# Redesigning an antibody Fv against a NUDIX domain protein

The target was a NUDIX domain-containing protein from Hyphomicrobiales.

Target sequence: MSSPSPRPRLGVSVVIRRDEMVLLVQRGKPPYLGLWAFPGGGVEYGEALAVAAAREVREETGLTVDIGAVIDHAEILPGHESAGVGGHYVLVVFAARPTGGDLAAGDDAADARWFSAADLRSLEMTRDTNRILADLGMR

Starting Fv, with heavy (H:) and light (L:) chains each numbered sequentially: VH: QVQLVESGGGVVQPGGSLRLSCAASGFTFSKYSMHWVRQVPGKGLEWVAIILDDGDDTYYADSVQGRFTISRDNSKKTLFLRMNSLRAEDTAVYYCAKHDYKLLGADYWGQGTLVTVSS VL: DIQMTQSPSTLSASVGDRVTITCRASQGVGTVLAWYQQKPGKAPKLLIYKASNLHSGVPSRFSGSGSGTEFTLTITSLQPEDFATYYCQQLLEGFTFGQGTKVEIK

Structure prediction before any mutation:
């Protein structure tokens, strides 16, 4: 059997808000290494989207959340990364509310923090994170 | 104790091919992205490629795109670099290096293996 | 690709001197910048990560500062083992290194 052609990978991102702040993580690996983005990650085979969203938030931030509605999507296409050929991802974006846990960056994230709208003005973030925050009125 | 040991370097003619290996120990190899970085003797460092922890995503410097392939075998804790269509300017010491997600940097390096491309 | 330019290319200094090396990025990299030390015939060693944080085991005489496009590595009291070549690397886009700064005995 030959290797299959590459296919888009499904992921989730989670917009977590509290006290007019939003939770972002600093990416520890490509794509967008070092940029700030919503917590999230890949959906595992057989895993419901909302289950993946809650799992990734716990893994990347230590927080537990109530997953709400899907509020957006994002597409990351190959060739948008400067370091050569990147992957292809489709992300489903959820709103969520924090319910517990203590904030700590997970093993695969460089940092995790709450940001106010003022904090976001100078922050190096992914294009889709910036767009979604603008749509939410936080930029 | 993290160890990275490169092998497979040697002399090859222009247009030829070579495969480098990097044996890893002292850390959970499958959890970390890995780099290849090269250095022309007497010159500076040049990043070559990165492969993510699960092997699904790879990124290359423009100078090697389409000619080099980075790969990994997580069960054997081994990183590879297949180099095709080699050119004189590919002559260098090749290092493998571990990427640390928290530090955003290459925290451990091998000692390197020399590749010489000459007629 | 983001280009990284180090200055000076070569620096002569004596033991005990304060040494400053600068690194300039062609576009902003936030604080996603590392500094490495390399001695002849050896692999590089990570000194500073995220612009200003000392890697484990690095002496406190080393320090890093800067953000955006300008970064500085400082050695406050040069020791014999510090004669080496130093490289900056941005990791935000393309993982590019500076060309290196060789610190030599005066």

Every structure and outcome here is a computed prediction, untested by experiment.

## Step 1: H:L104M

H:Leu104, in CDR-H3, rested against the target's Gly28, Leu33 and Ala110 (target residues carry no prefix). With methionine there, the binder was expected to bind about as avidly as the incumbent, the best design so far, which was still the starting Fv.

Methionine kept Leu33 and Ala110 and traded Gly28 for Gln26, while H:Lys102 lost backbone hydrogen bonds to Gly106 and Ala109. Gains and losses may have cancelled, and the replacement was set aside.

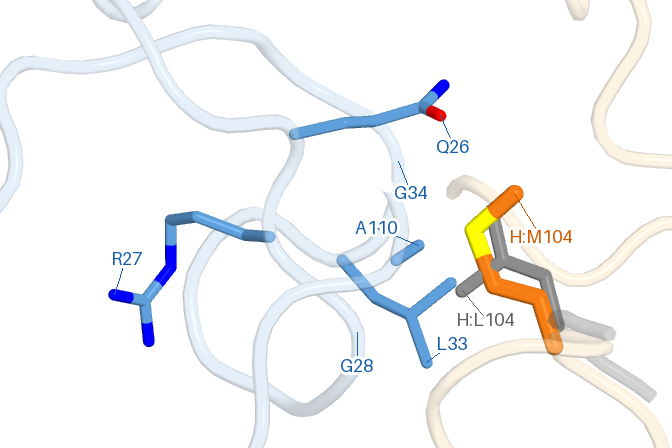
H:L104M near Gln26, Gly28, Leu33 and Ala110, with the old side chain gray, the new one orange and target residues blue. The close-ups each come from a single predicted structure, whose polar contacts are dashed; the text goes by what most predictions agree on, which may be fewer bonds.

## Step 2: H:S33Y and L:L92Y

H:Ser33 in CDR-H1 only grazed Lys29, while L:Leu92 in CDR-L3 lay against Gly34 and Leu35. According to the prediction, the two tyrosines made the binder far worse at holding the target.

The complex could not be placed with confidence, so there were no contacts to interpret. Crowding by the added rings was one possibility. Both were dropped.

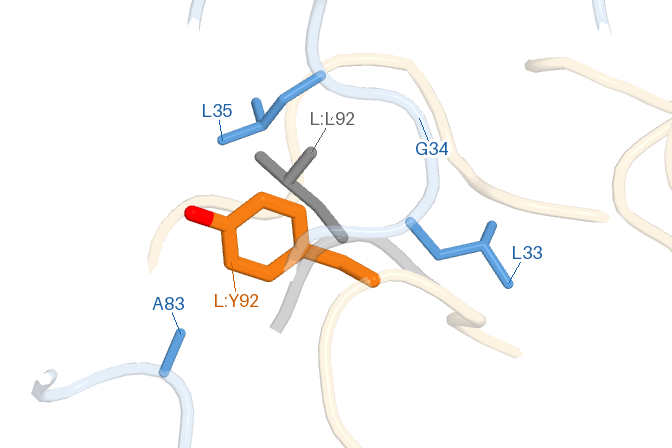
L:L92Y with the target's Leu33, Gly34 and Leu35.

## Step 3: H:D54E and H:D56E

In CDR-H2, H:Asp54 had no stable contact, and H:Asp56 formed a salt bridge with Arg9. Lengthening both was likely an improvement, and the variant became the incumbent.

H:Glu54 still had no steady partner. H:Glu56 exchanged the salt bridge for packing and a backbone hydrogen bond with Arg9. Nearby, backbone hydrogen bonds joined H:Thr58 to Gly86 and H:Tyr60 to Gly84, which H:Gln65 also touched. A better seat against this glycine-rich target loop may explain the gain, though neither replacement was tested alone.

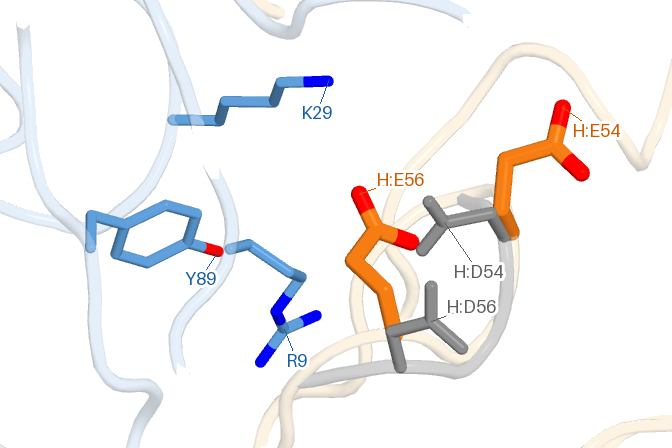
H:D54E and H:D56E with Arg9, Lys29 and Tyr89.

## Step 4: H:L52D and H:Y59F

Both CDR-H2 residues leaned on Pro30, and H:Tyr59 also met Ala83 and Gly86. In the model, this variant performed worse than the incumbent and was discarded.

H:Asp52 stayed against Pro30, while H:Phe59 shifted to Pro30, Pro31 and Gly84. The backbone bonds gained in step 3 disappeared. Either a charge beside the nonpolar proline or the missing tyrosine hydroxyl could have unsettled the fit.

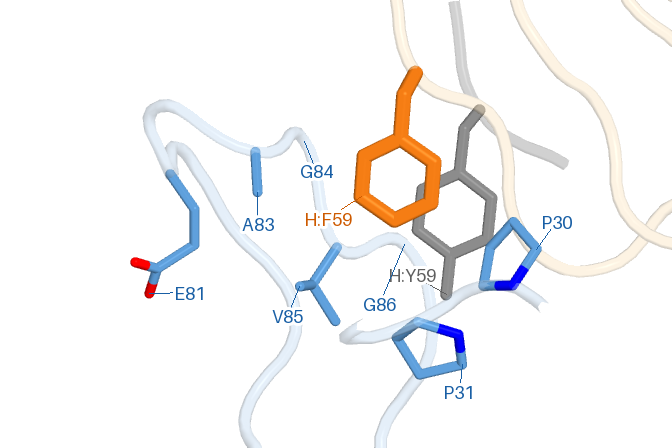
H:Y59F near Pro30, Pro31, Ala83, Gly84 and Gly86.

## Step 5: H:T58K and H:L104M

H:Thr58 bonded backbone to backbone with Gly86, and H:Leu104 touched Gly28, Leu33 and Ala110. Introducing lysine and methionine gave looser predicted binding, so the incumbent stayed.

H:Lys58 found no steady partner, and the contacts of H:Tyr60 and H:Gln65 with Gly84 vanished. Methionine sat as in step 1, where it had been neutral, so suspicion fell on lysine disturbing the loop contacts in this background.

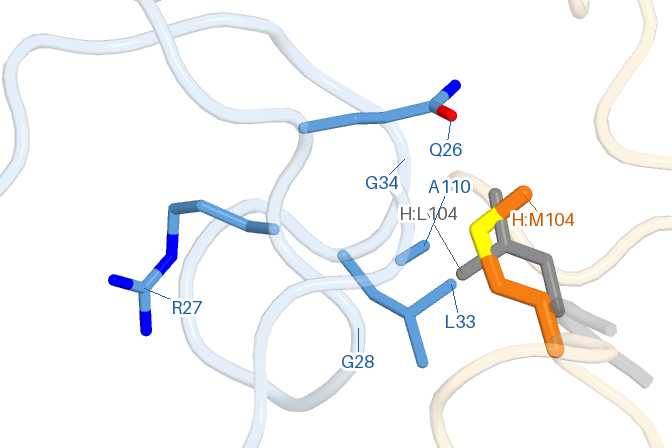
H:L104M with Gln26, Gly28, Leu33 and Ala110.

## Step 6: H:L104I and L:L92F

These leucines shared a stretch of target, H:Leu104 covering Gly28, Leu33 and Ala110, and L:Leu92 covering Gly34 and Leu35. The resulting binder was expected to bind much less avidly than the incumbent and was rejected.

Isoleucine lost Gly28, phenylalanine lost Gly34, and the H:Thr58 bond to Gly86 broke. Glycine lets a side chain approach the backbone closely, and early branching or a rigid ring may have fitted such surfaces poorly.

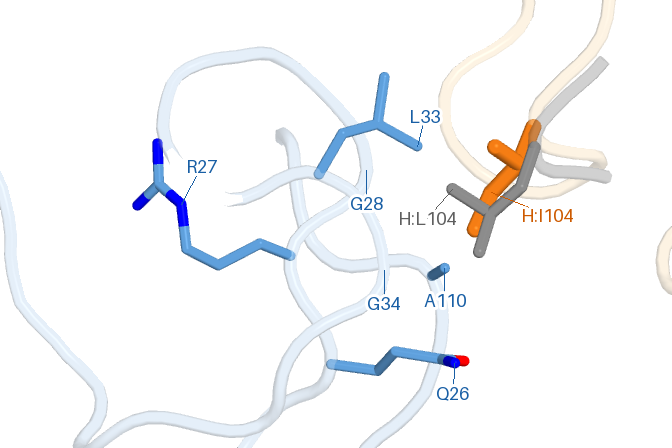
H:L104I with Gly28, Leu33 and Ala110.

## Step 7: H:I50V

H:Ile50, in CDR-H2, pressed against Pro30. The prediction had valine making the binder worse at holding the target, so isoleucine stayed.

One carbon shorter, valine scarcely reached the proline ring, and H:Thr58 lost its bond to Gly86. A new salt bridge from H:Glu56 to Lys29 apparently could not make up for the poorer packing.

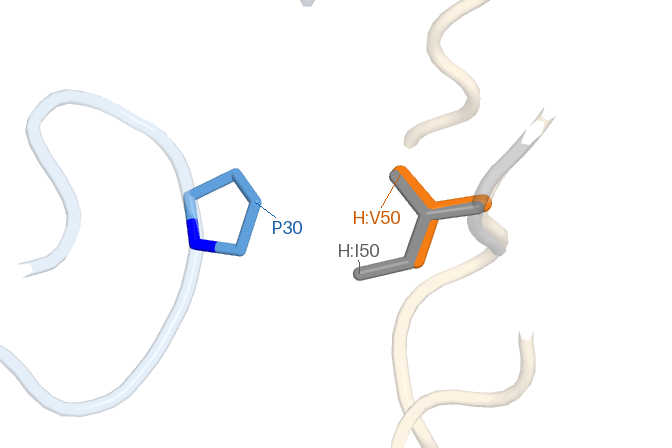
H:I50V beside Pro30.

## Step 8: H:Y101S

H:Tyr101 in CDR-H3 lay across Gly28, Lys29 and Asp108. Serine was likely an improvement, and it joined the incumbent.

It gave up Lys29 but kept the other contacts and added a hydrogen bond to the Gly28 backbone. H:Asp57 also gained one to the Gly87 backbone. A small, close-fitting hydroxyl seemed to suit these polar loops better than a broad ring.

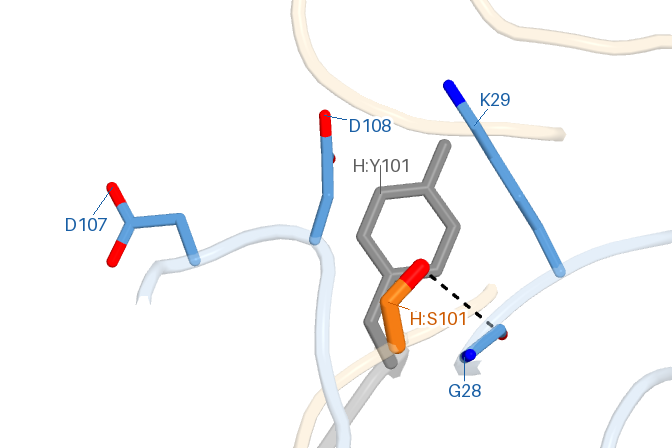
H:Y101S with Gly28, Lys29 and Asp108.

## Step 9: H:Y59R and H:S101F

H:Tyr59 spanned Pro30, Ala83, Val85 and Gly86, while H:Ser101 bonded to Gly28 and touched Asp108. This variant performed far worse than the incumbent in the model and went no further.

Arginine bonded to the Gly84 backbone but lost the tyrosine's packing, and H:Asp57 no longer packed against Tyr89 or bonded to Gly87. Phenylalanine restored the old ring contacts without serine's hydrogen bond. Both replacements plausibly hurt.

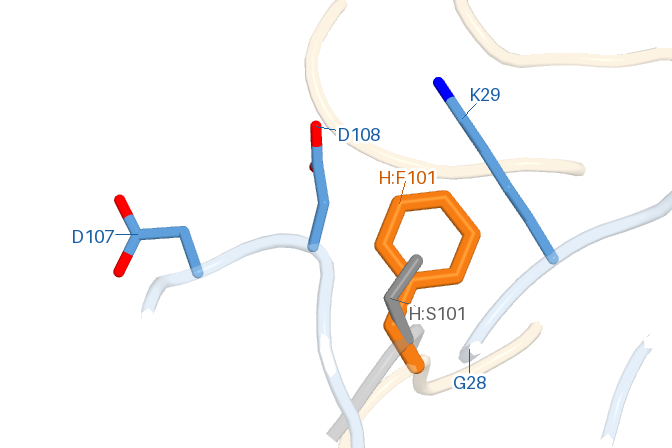
H:S101F with Gly28, Lys29 and Asp108.

## Step 10: H:L104M and L:E93R

H:Leu104 still met Gly28, Leu33 and Ala110, and L:Glu93 in CDR-L3 by now just brushed Ser82. Introducing this pair gave tighter predicted binding, and both were carried forward.

Methionine again reached Gln26, L:Lys50 gained packing with Ala110, and H:Lys102 left Asp107. L:Arg93 hardly engaged Ser82 either. The contacts did not clearly explain the gain, although the charge reversal might have suited nearby target acids such as Glu81.

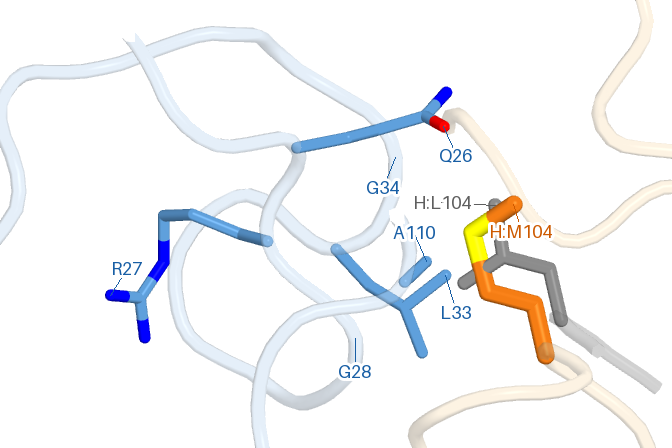
H:L104M among Gln26, Leu33 and Ala110.

## Step 11: H:S33Y and H:L52D

H:Ser33 skimmed Lys29, and H:Leu52 rested on Pro30. Replacing both was likely a wash, leaving the incumbent in place.

H:Tyr33 covered Lys29 and Pro30 and bonded to the proline's backbone, while H:Asp52 formed a salt bridge with Arg9. However, H:Asp53 lost its salt bridge to Lys29, and H:Ser101 its bond to Gly28. The exchange appeared to balance out.

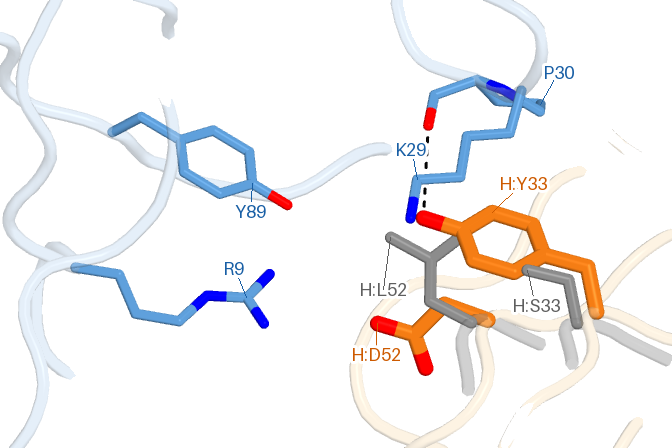
H:S33Y and H:L52D with Arg9, Lys29 and Pro30.

## Step 12: H:Y59H

H:Tyr59 linked Pro30 with Val85 and Gly86. With histidine alone swapped in, the variant performed worse than the incumbent in the prediction and was dropped.

The smaller ring touched Gly84 and Val85 and bonded to the Gly84 backbone, but left Pro30 and Gly86. Tyrosine's value probably lay in spanning both target loops in this particular way.

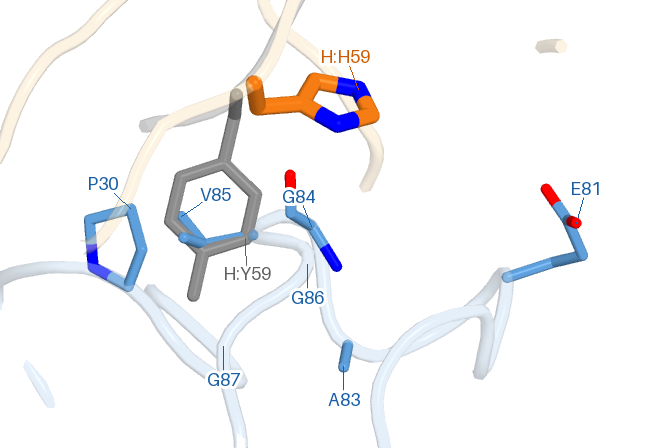
H:Y59H near Pro30, Gly84, Val85 and Gly86.

## Step 13: H:T58K and L:L92I

H:Thr58 now only brushed Val85 and Gly86, while L:Leu92 remained on Gly34 and Leu35. Predicted binding held about steady with these replacements, and neither was adopted.

Both new residues reproduced the old contacts. Unlike in step 5, position H:58 had no backbone bond to lose, which may be why lysine was tolerated.

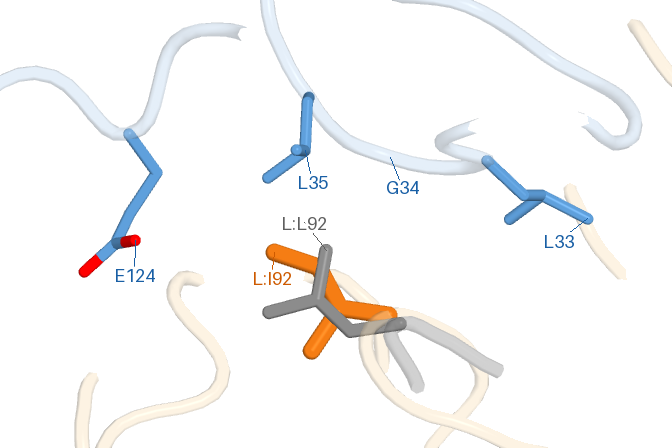
L:L92I with Gly34 and Leu35.

## Step 14: H:S33Y and L:L92I

H:Ser33 sat at the fringe of Lys29, and L:Leu92 covered Gly34 and Leu35. This binder was expected to bind far less avidly than the incumbent and was discarded.

H:Tyr33 packed against Lys29 and bonded to Asp108, but the H:Asp53 salt bridge broke again. Isoleucine kept Leu35 and traded Gly34 for Glu124. Each replacement had been tolerated in another pairing, so context seemed to matter. Perhaps the tyrosine fitted only when H:Leu52 was also replaced.

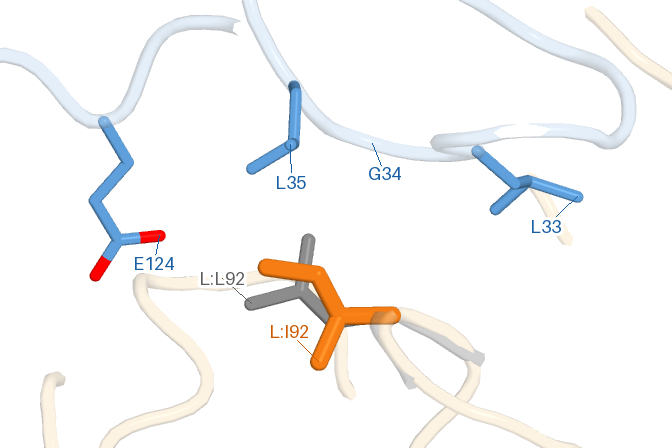
L:L92I near Gly34, Leu35 and Glu124.

## Step 15: H:S101T and L:L91F

H:Ser101 bonded to Gly28 and touched Asp108, while L:Leu91 in CDR-L3 made only glancing contact with Leu33. According to the prediction, the pair made the binder worse at holding the target, so the incumbent stood.

Threonine kept the packing but lost the hydrogen bond, possibly because its methyl group turned the hydroxyl away. Phenylalanine gained no contact, and its share of the loss was unknown.

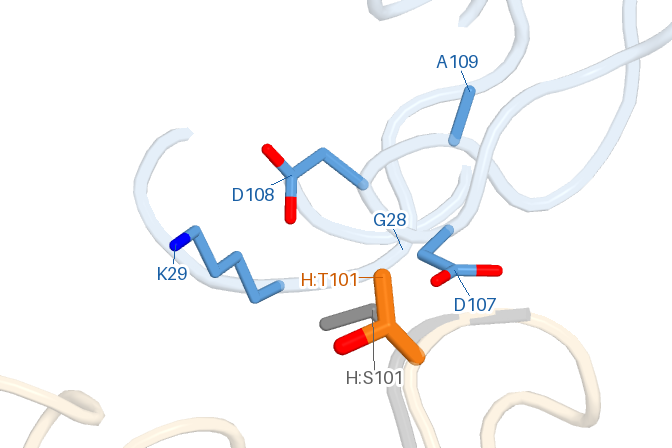
H:S101T with Gly28 and Asp108.

## The final design

The best design, from step 10, carried H:D54E, H:D56E, H:Y101S, H:L104M and L:E93R. It had a confidently modelled interface and was predicted to be far better than the start.

Final sequence: VH: QVQLVESGGGVVQPGGSLRLSCAASGFTFSKYSMHWVRQVPGKGLEWVAIILDEGEDTYYADSVQGRFTISRDNSKKTLFLRMNSLRAEDTAVYYCAKHDSKLMGADYWGQGTLVTVSS VL: DIQMTQSPSTLSASVGDRVTITCRASQGVGTVLAWYQQKPGKAPKLLIYKASNLHSGVPSRFSGSGSGTEFTLTITSLQPEDFATYYCQQLLRGFTFGQGTKVEIK

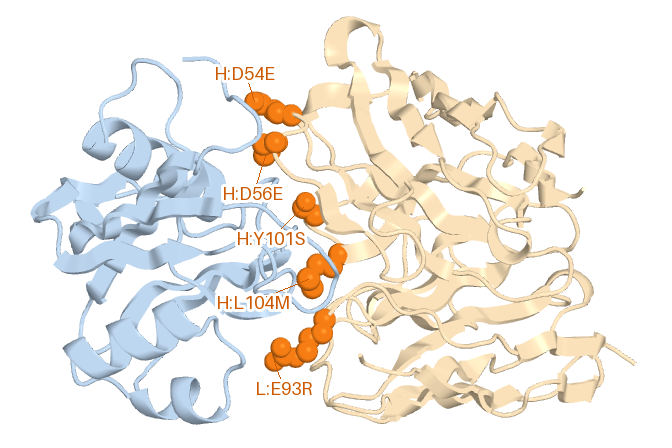
The final complex, with the target pale blue, the binder pale orange and the changed side chains as orange spheres.

## What this target wants

The predictions favored close packing around Pro30, from isoleucine at H:50, leucine at H:52 and a tyrosine at H:59 that also reached Val85 and Gly86. Acids suited the neighboring positive charges: H:Asp53 paired with Lys29, while H:Glu56 and H:Asp57 engaged Arg9.

The Gly28 backbone called for hydrogen bonds, supplied by H:His99 and a small serine at H:101. The strip around Leu33, Gly34, Leu35 and Ala110 took nonpolar side chains, notably methionine or leucine at H:104, leucine at L:92 and L:Phe95, with L:Lys50 bonding to the Ala110 backbone. Arginine at L:93 helped, if at all, without close contact.

The predictions argued against shortening H:Ile50, replacing H:Tyr59, or enlarging H:Ser101. Aromatics at L:92 and tyrosine at H:33 also looked risky, though they were only tried in pairs. New polar contacts generally did not pay when they displaced existing packing or hydrogen bonds.